Scientist: What surface does the binder cover on this target, a DUF3039 domain-containing protein from Streptomyces? Here are the sequences.

Target: MERQQILDLYEWSPGVCFRHPDRGAVSTIVVKTLHPRGDGRHEIRACEDCVIAMEDIRREDAARRGSEYEPGHVGECEE

Starting minibinder: MSEEEIEKLIKKLIKIVEKEDSELMVNKKVYSIAVEIGDAEALDRAIKAFRKAKKKNPKKKKLYLAGIKVLEYLKKEAEKNS

Folding the sequences together gives this model.
């Protein structure tokens, strides 16, 4: 599946990427929501490059397990 | 957060880096724990621990540097509220 087809699966908004904070606010998605003790809510966000890298990891993991790979789910780790 | 909890989380951070092979996974897992720590001084201690561990295990240098980048960012964010 091509890069843009993968990116189009997600809803993008401005934010700071967890891997590239030096780039400032760029187009990102939420990949995990954290609830620190007593503090409410904190979002981990990933930029386009990092979403593609995470999809590559997910695809490789699925292949190792002999399971099916379906793109579009990097942010679906529930607590 | 107690001193004992902070020490436990810093030890957990080092175990993550020693077990991981991927900079992305280090970034994500370190970020999650660093948010739990939340305190600039405690995050500074974690950074110093990572620099020390990096020297002891140069084969994991890039992984420790990836973790330090996240810790430094979240330390700076925590300082904005002080």
């Amino acid at each position: 599946m091509e890069r843009q087809q993968i990116l189009d699966l997600y809803e993008w908004s401005p934010g700071v990427c967890f891997r590239h904070p030096d780039r400032g606010a760029v187009s990102t998605i939420v990949v995990k929501t954290l609830h620190p003790r007593g503090d409410g809510r904190h979002e981990i966000r990933a930029c386009e490059d990092c979403v593609i890298a995470m999809e590559d990891i997910r695809r490789e993991d699925a292949a190792r397990r002999g399971s099916e790979y379906e793109p579009g789910h990097v942010g679906e780790c529930e607590e | 957060m107690s001193e004992e909890e902070i020490e436990k989380l810093i030890k957990k951070l080092i175990k993550i880096v020693e077990k991981e092979d991927s900079e992305l996974m280090v970034n994500k897992k370190v970020y999650s724990i660093a948010v739990e720590i939340g305190d600039a001084e405690a995050l500074d201690r974690a950074i110093k621990a990572f620099r020390k561990a990096k020297k002891k295990n140069p084969k994991k240098k890039k992984l420790y540097l990836a973790g330090i980048k996240v810790l430094e960012y979240l330390k700076k964010e925590a300082e904005k509220n002080s």

Colleague: It covers a largely nonpolar patch formed by the target's Phe18, strand residues Leu34, His42 and Ile44, and helix residues Ala53, Met54 and Ile57, with Arg19 and Arg37 in flanking loops. The binder's second helix lies across it, helped by the fourth. All structures and binding outcomes here come from computation, not measurement. Each round makes substitutions in the binder's parent sequence, the best so far, and is compared with it.

Scientist: What happens with leucine in place of Tyr73?

Colleague: It ranks lower. Tyrosine, on the fourth helix, rests against target Val16 and Pro21, while leucine reaches only Pro21. Binder Leu24 also loses target Phe18. The ring's broader surface probably suits this edge.

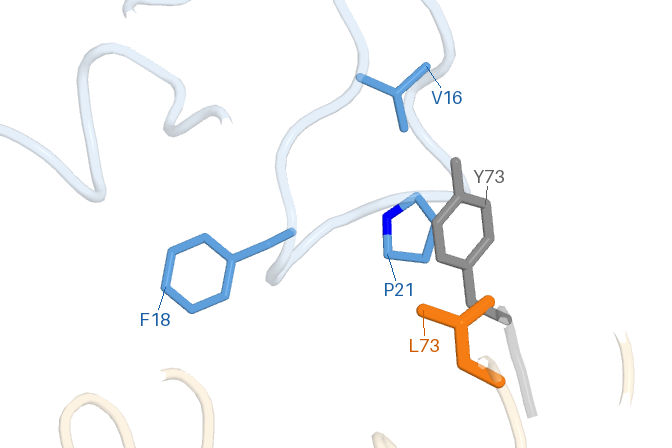
Leucine in place of Tyr73 near target Val16 and Pro21, with the old side chain gray, the new one orange and target residues blue. Only one of the repeated predictions is pictured each time, with dashes for its possible hydrogen bonds; the description keeps to bonds found in a majority of the models.

Scientist: How about aspartate in place of Glu5, asparagine in place of Glu23, threonine in place of Leu24 and phenylalanine in place of Val35?

Colleague: That ranks far lower, with no reliable placement of the binder. In the parent, Glu5 pairs with target Arg37, Leu24 nestles among target Phe18, Arg19, Ala53, Met54 and Ile57, and Val35 meets target Leu34, Pro36 and His42. Disturbing both nonpolar contacts may be too much.

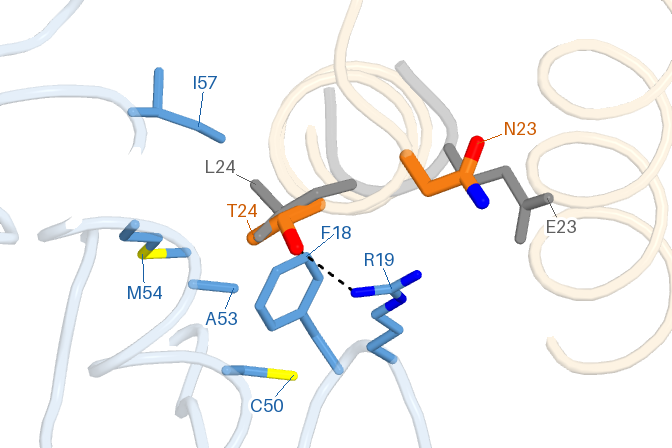
Threonine in place of Leu24 and asparagine in place of Glu23, with target Phe18, Arg19 and Met54.

Scientist: And tyrosine in place of Lys28, with glycine in place of Pro58?

Colleague: The pair is predicted to improve binding and enters the parent sequence. Lysine lies against target Phe18 and Met54; tyrosine meets target Phe18, Lys32 and Ile44. Target Arg37 trades its salt bridge with binder Glu5 for backbone hydrogen bonds with binder Val35 and Glu36. A ring plausibly suits this nonpolar surface, and loop position 58 makes no lasting contact, but neither substitution is tested alone.

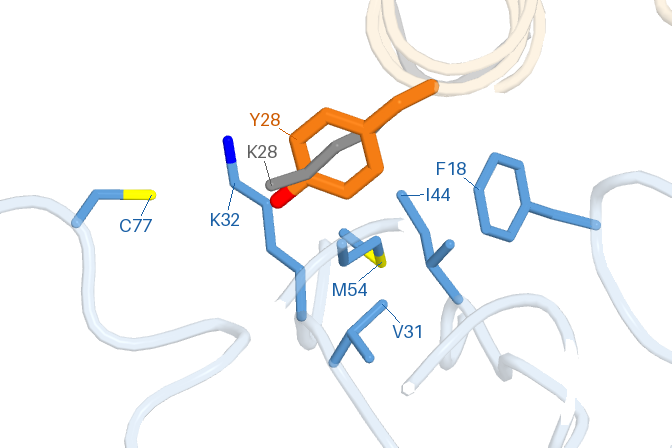
Tyrosine in place of Lys28, with target Phe18, Lys32, Ile44 and Met54.

Scientist: What about glutamine in place of Glu23, asparagine in place of Tyr31, threonine in place of Val35 and alanine in place of Tyr73?

Colleague: They come out far behind in the prediction. Tyr31 covers target Phe18 and Ile44 and hydrogen-bonds to target His42, whereas asparagine only grazes the first two. Threonine loses target Pro36, alanine loses target Pro21, and hydrogen bonds to both flanking arginines disappear. The combined loss of contact is the likely cost.

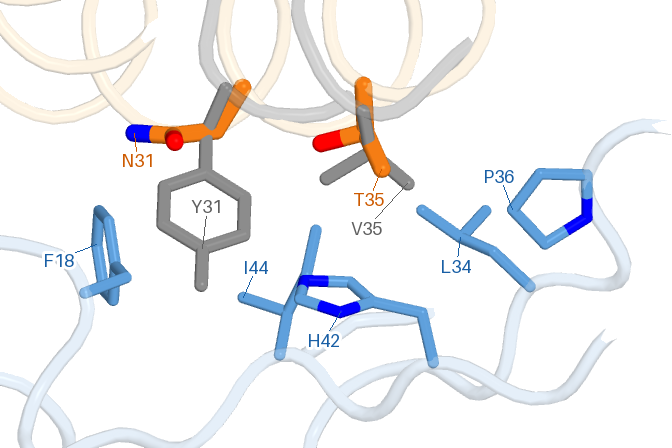
Threonine in place of Val35 and asparagine in place of Tyr31, with target Phe18, Pro36 and His42.

Scientist: Suppose we put aspartate in place of Glu23, Met25 and Asn27, and lysine in place of Leu24?

Colleague: The design ranks far lower, and its position on the target becomes uncertain. Leu24 and Met25 normally cover target Ile57, and Asn27 hydrogen-bonds to target Arg19. Charges are costly to bury, which may explain the result.

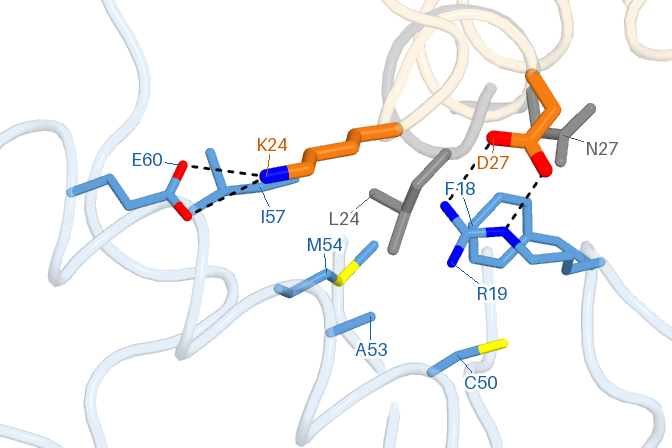
Lysine in place of Leu24 and aspartate in place of Asn27, with target Arg19, Met54 and Ile57.

Scientist: What does glutamine in place of Asn27 do, alongside leucine in place of Lys29?

Colleague: Together they are predicted to impair binding. Glutamine keeps asparagine's contacts with target Phe18 and Arg19, hydrogen bond included, and neither residue at 29 steadily touches the target. The contacts don't explain the drop.

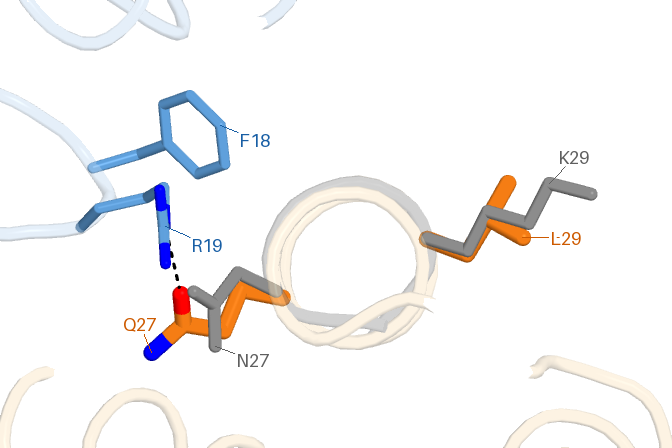
Glutamine in place of Asn27 and leucine in place of Lys29, with target Phe18 and Arg19.

Scientist: Take phenylalanine in place of Asn27, histidine in place of both Tyr31 and Tyr73, and lysine in place of Glu36.

Colleague: This set ranks far lower. Phenylalanine cannot keep the hydrogen bond to target Arg19. His31 still bonds to target His42 but leaves Phe18, while His73 retains target Pro21. Lys36 touches target Pro36 and loses the backbone bond to Arg37. Several losses could contribute.

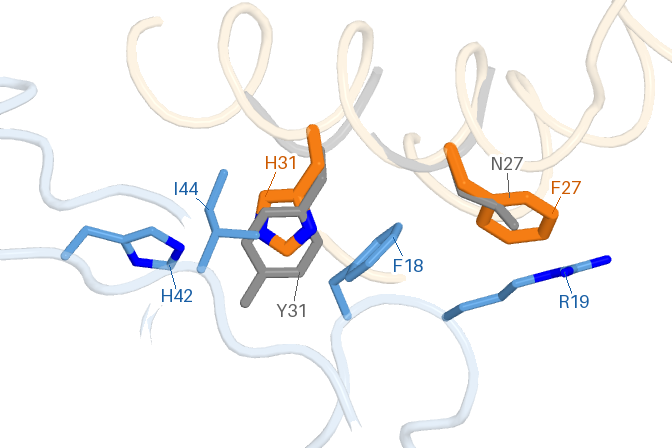
Histidine in place of Tyr31 and phenylalanine in place of Asn27, with target Phe18, Arg19 and His42.

Scientist: And aspartate in place of Asn27, with lysine in place of Glu36?

Colleague: The prediction puts it far behind. Aspartate forms a salt bridge with target Arg19 but leaves Phe18, and Lys36 again loses the bond to target Arg37. Binder Leu24 and Val35 shed contacts too. The new charge pair apparently cannot compensate.

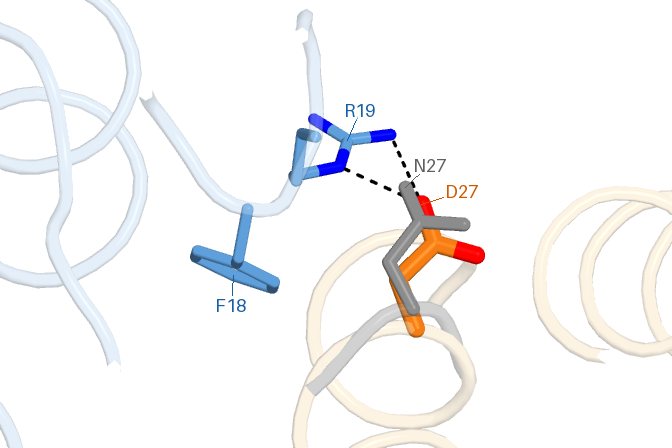
Aspartate in place of Asn27, with target Phe18 and Arg19.

Scientist: What about histidine in place of Tyr31 on its own?

Colleague: It ranks lower. Histidine preserves the contacts with target Phe18 and Ile44 and the hydrogen bond to His42, but its smaller ring no longer packs against His42. That may be the cost in this parent.

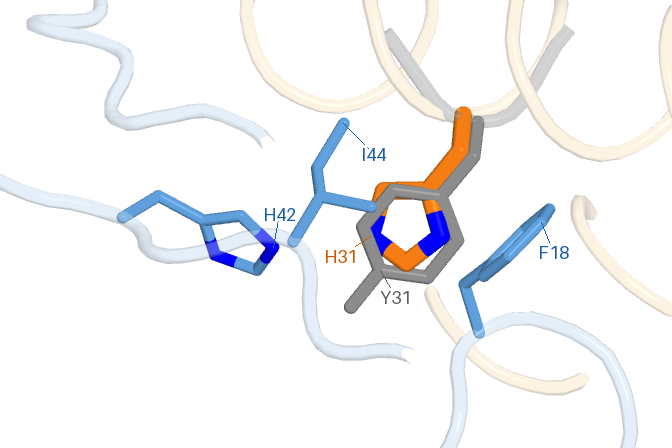
Histidine in place of Tyr31, with target Phe18, His42 and Ile44.

Scientist: How does it fare with glutamine in place of both Leu24 and Ile37, aspartate in place of Val35 and glutamate in place of Val70?

Colleague: It falls far behind in the prediction, with no dependable binding arrangement. Ile37 and Val70 only brush the target, but Leu24 and Val35 sit against nonpolar groups. Polar replacements probably fit poorly there, though the four effects cannot be separated.

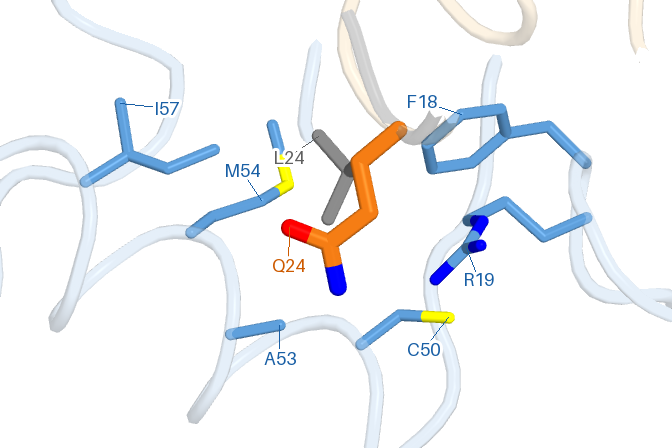
Glutamine in place of Leu24, overlaid on the parent's pose, with target Phe18, Met54 and Ile57.

Scientist: What about just isoleucine in place of Val35?

Colleague: That is predicted to impair binding greatly. Isoleucine keeps target Pro36 and His42 but loses Leu34, and both backbone bonds to target Arg37 vanish. One extra carbon seems enough to upset a close fit.

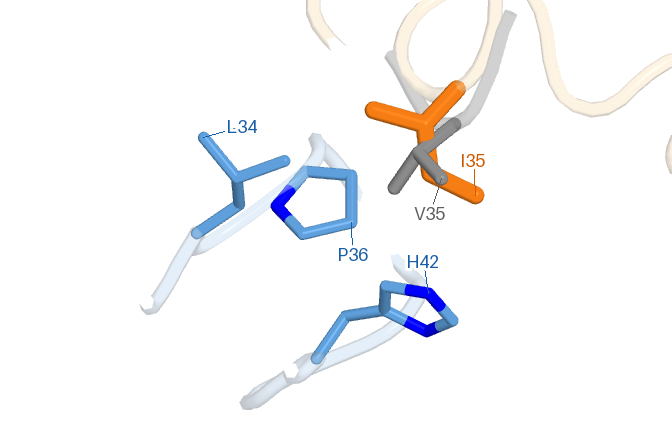
Isoleucine in place of Val35, with target Leu34, Pro36 and His42.

Scientist: Now take isoleucine in place of Leu24, glutamine in place of Asn27, histidine in place of Tyr31 and methionine in place of Ser32.

Colleague: These come out ahead in the prediction, and all four join the parent sequence. Serine scarcely reaches the target, whereas methionine lies against target Lys32 and Leu34. Ile24 and His31 give up target Phe18, but the hydrogen bonds from positions 27 and 31 persist. Binder Tyr28 gains target Val31 and Gly75, bonding to the latter's backbone. Wider coverage of the strands may explain the gain, though no single substitution can be credited. His31 ranks lower alone, so context evidently matters.

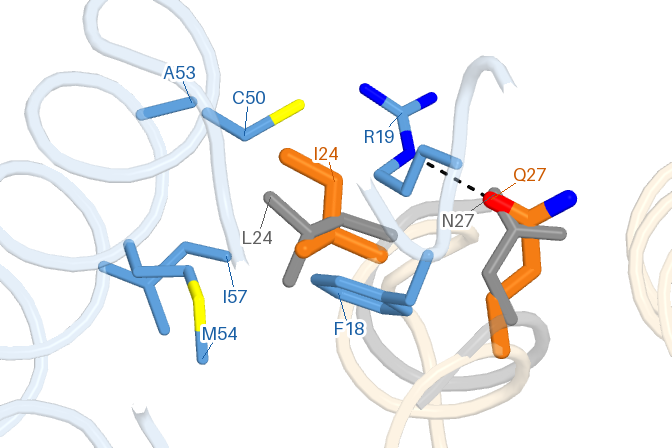
Isoleucine in place of Leu24 and glutamine in place of Asn27, with target Phe18, Arg19 and Met54.

Scientist: What does glutamate in place of Val35 do?

Colleague: It ranks far lower. Glutamate adds a hydrogen bond to target His42 but loses Pro36, and binder Glu36 lets go of target Arg37. A long, charged side chain probably fits valine's niche badly.

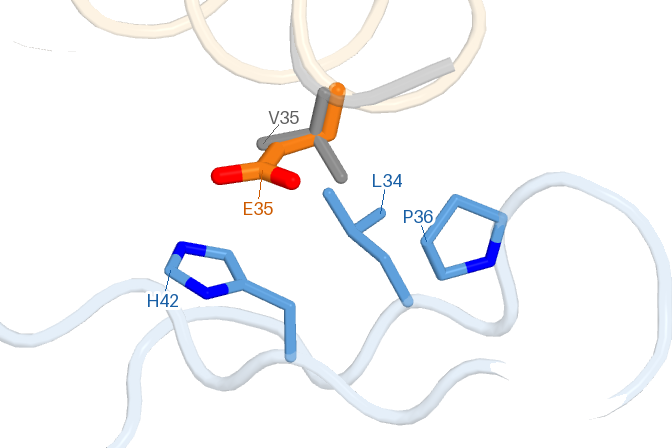
Glutamate in place of Val35, with target Leu34, Pro36 and His42.

Scientist: And lysine in place of Val35?

Colleague: It too ranks far lower. Lysine keeps valine's three packing partners and adds a salt bridge to target Asp39, but loses the backbone bond to target Arg37. With isoleucine and glutamate, this suggests that compact size matters here.

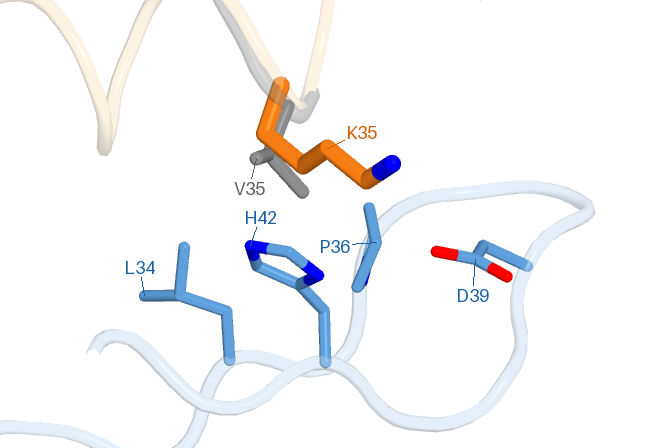
Lysine in place of Val35, with target Leu34, Pro36, Asp39 and His42.

Scientist: How about aspartate in place of Gln27 and isoleucine in place of Tyr28?

Colleague: The pair is predicted to impair binding sharply. Aspartate forms a salt bridge with target Arg19, but isoleucine keeps only target Phe18 and Ile44, giving up the ring's contacts with Val31, Lys32, Met54 and Gly75. The backbone bonds to target Arg37 also go. Lost coverage is a plausible cause.

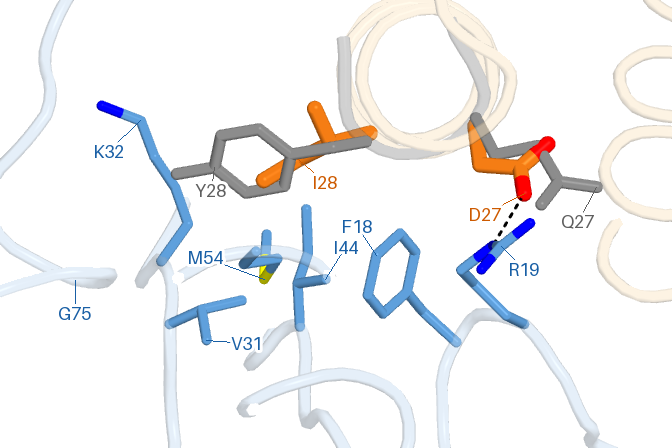
Isoleucine in place of Tyr28 and aspartate in place of Gln27, with target Phe18, Arg19 and Gly75.

Scientist: Consider threonine in place of Ser22, valine in place of Ile24, lysine in place of Met25 and leucine in place of Gln27.

Colleague: That ranks about level, so the parent sequence stays. Valine loses target Ala53 and Met54, leucine drops the hydrogen bond to target Arg19, and Lys25 keeps target Ile57. Binder Tyr28 loses some reach, but binder Glu23 pairs with target Arg19 and binder Met32 gains target Ile44, perhaps balancing the losses.

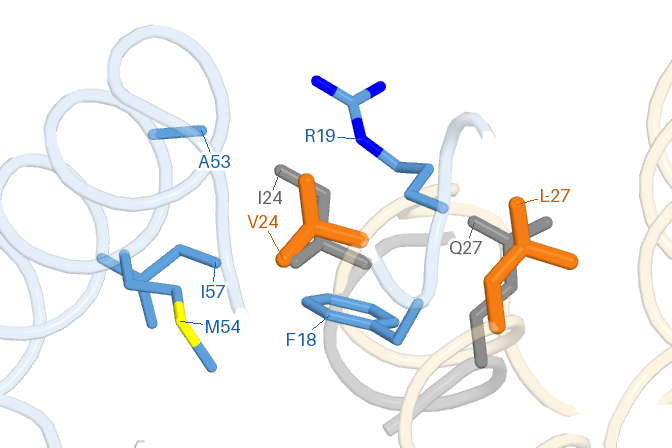
Valine in place of Ile24 and leucine in place of Gln27, with target Arg19, Met54 and Ile57.

Scientist: What happens with threonine in place of Val70?

Colleague: It ranks higher and is carried forward. Valine, on the fourth helix, only skims target Phe18, and threonine makes no persistent contact, so the contacts leave this gain unexplained.

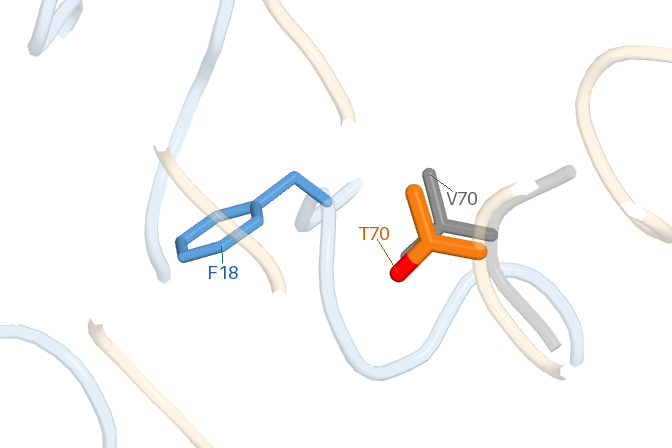
Threonine in place of Val70, with target Phe18.

Scientist: And leucine in place of Met25?

Colleague: Predicted binding is essentially unchanged, and methionine stays. Both rest on target Ile57, which seems to accept either nonpolar chain.

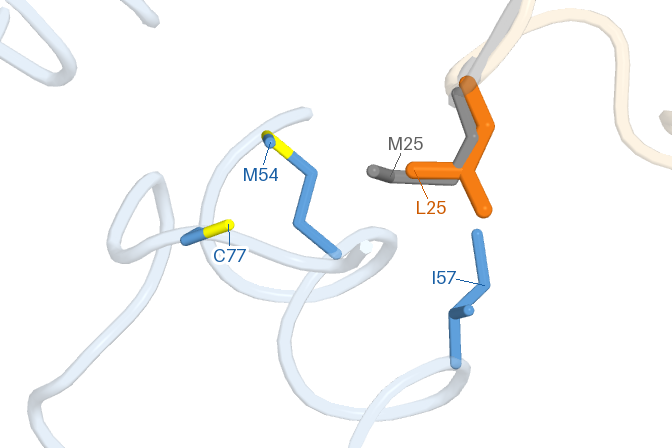
Leucine in place of Met25, with target Met54 and Ile57.

Scientist: What about phenylalanine in place of Tyr28?

Colleague: It comes out about even in the prediction, and tyrosine stays. Phenylalanine keeps all the packing but lacks the hydrogen bond to target Gly75, suggesting that the ring matters more than its hydroxyl.

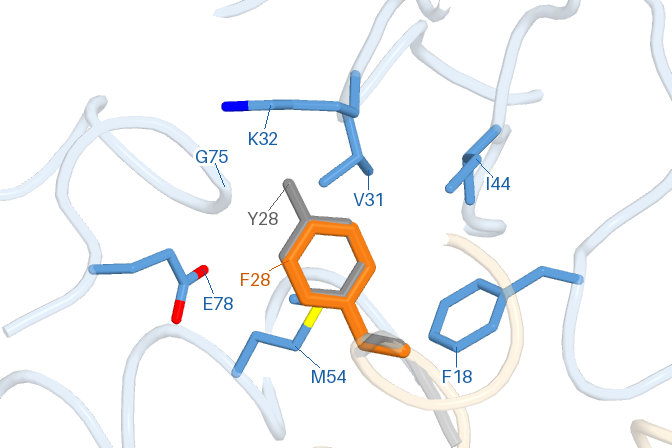
Phenylalanine in place of Tyr28, with target Phe18, Lys32, Ile44 and Gly75.

Scientist: Which design is best overall?

Colleague: The one carrying Ile24, Gln27, Tyr28, His31, Met32, Gly58 and Thr70. It ranks far higher than the start, and its interface is predicted with confidence.

Final sequence: MSEEEIEKLIKKLIKIVEKEDSEIMVQYKVHMIAVEIGDAEALDRAIKAFRKAKKKNGKKKKLYLAGIKTLEYLKKEAEKNS

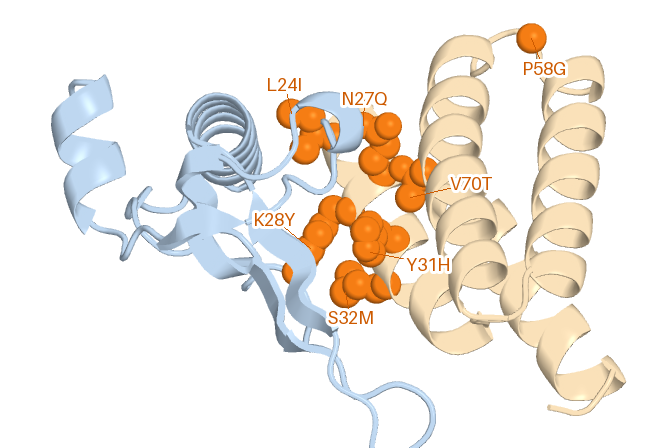
The final complex, with the target pale blue, the binder pale orange and side chains that differ from the start as orange spheres.

Scientist: So what does this target want from a binder?

Colleague: The predictions favor a helix with a well-fitted nonpolar face. That means a branched nonpolar residue at 24 against target Ala53 and Met54, an aromatic ring at 28 spanning target Phe18 and the strands, and valine at 35 beside target Leu34 and Pro36. The best design also has methionine at 32 over target Leu34, neutral hydrogen-bonding side chains at 27 and 31 for target Arg19 and His42, a backbone bond from 36 to target Arg37, and tyrosine at 73 on target Pro21. Position 25 appears more tolerant.

The predictions argue against anything larger or charged at 35. On evidence from combined substitutions only, they also disfavor polar residues at 24, aspartate at 27, lysine at 36, and trading nonpolar packing for a new salt bridge.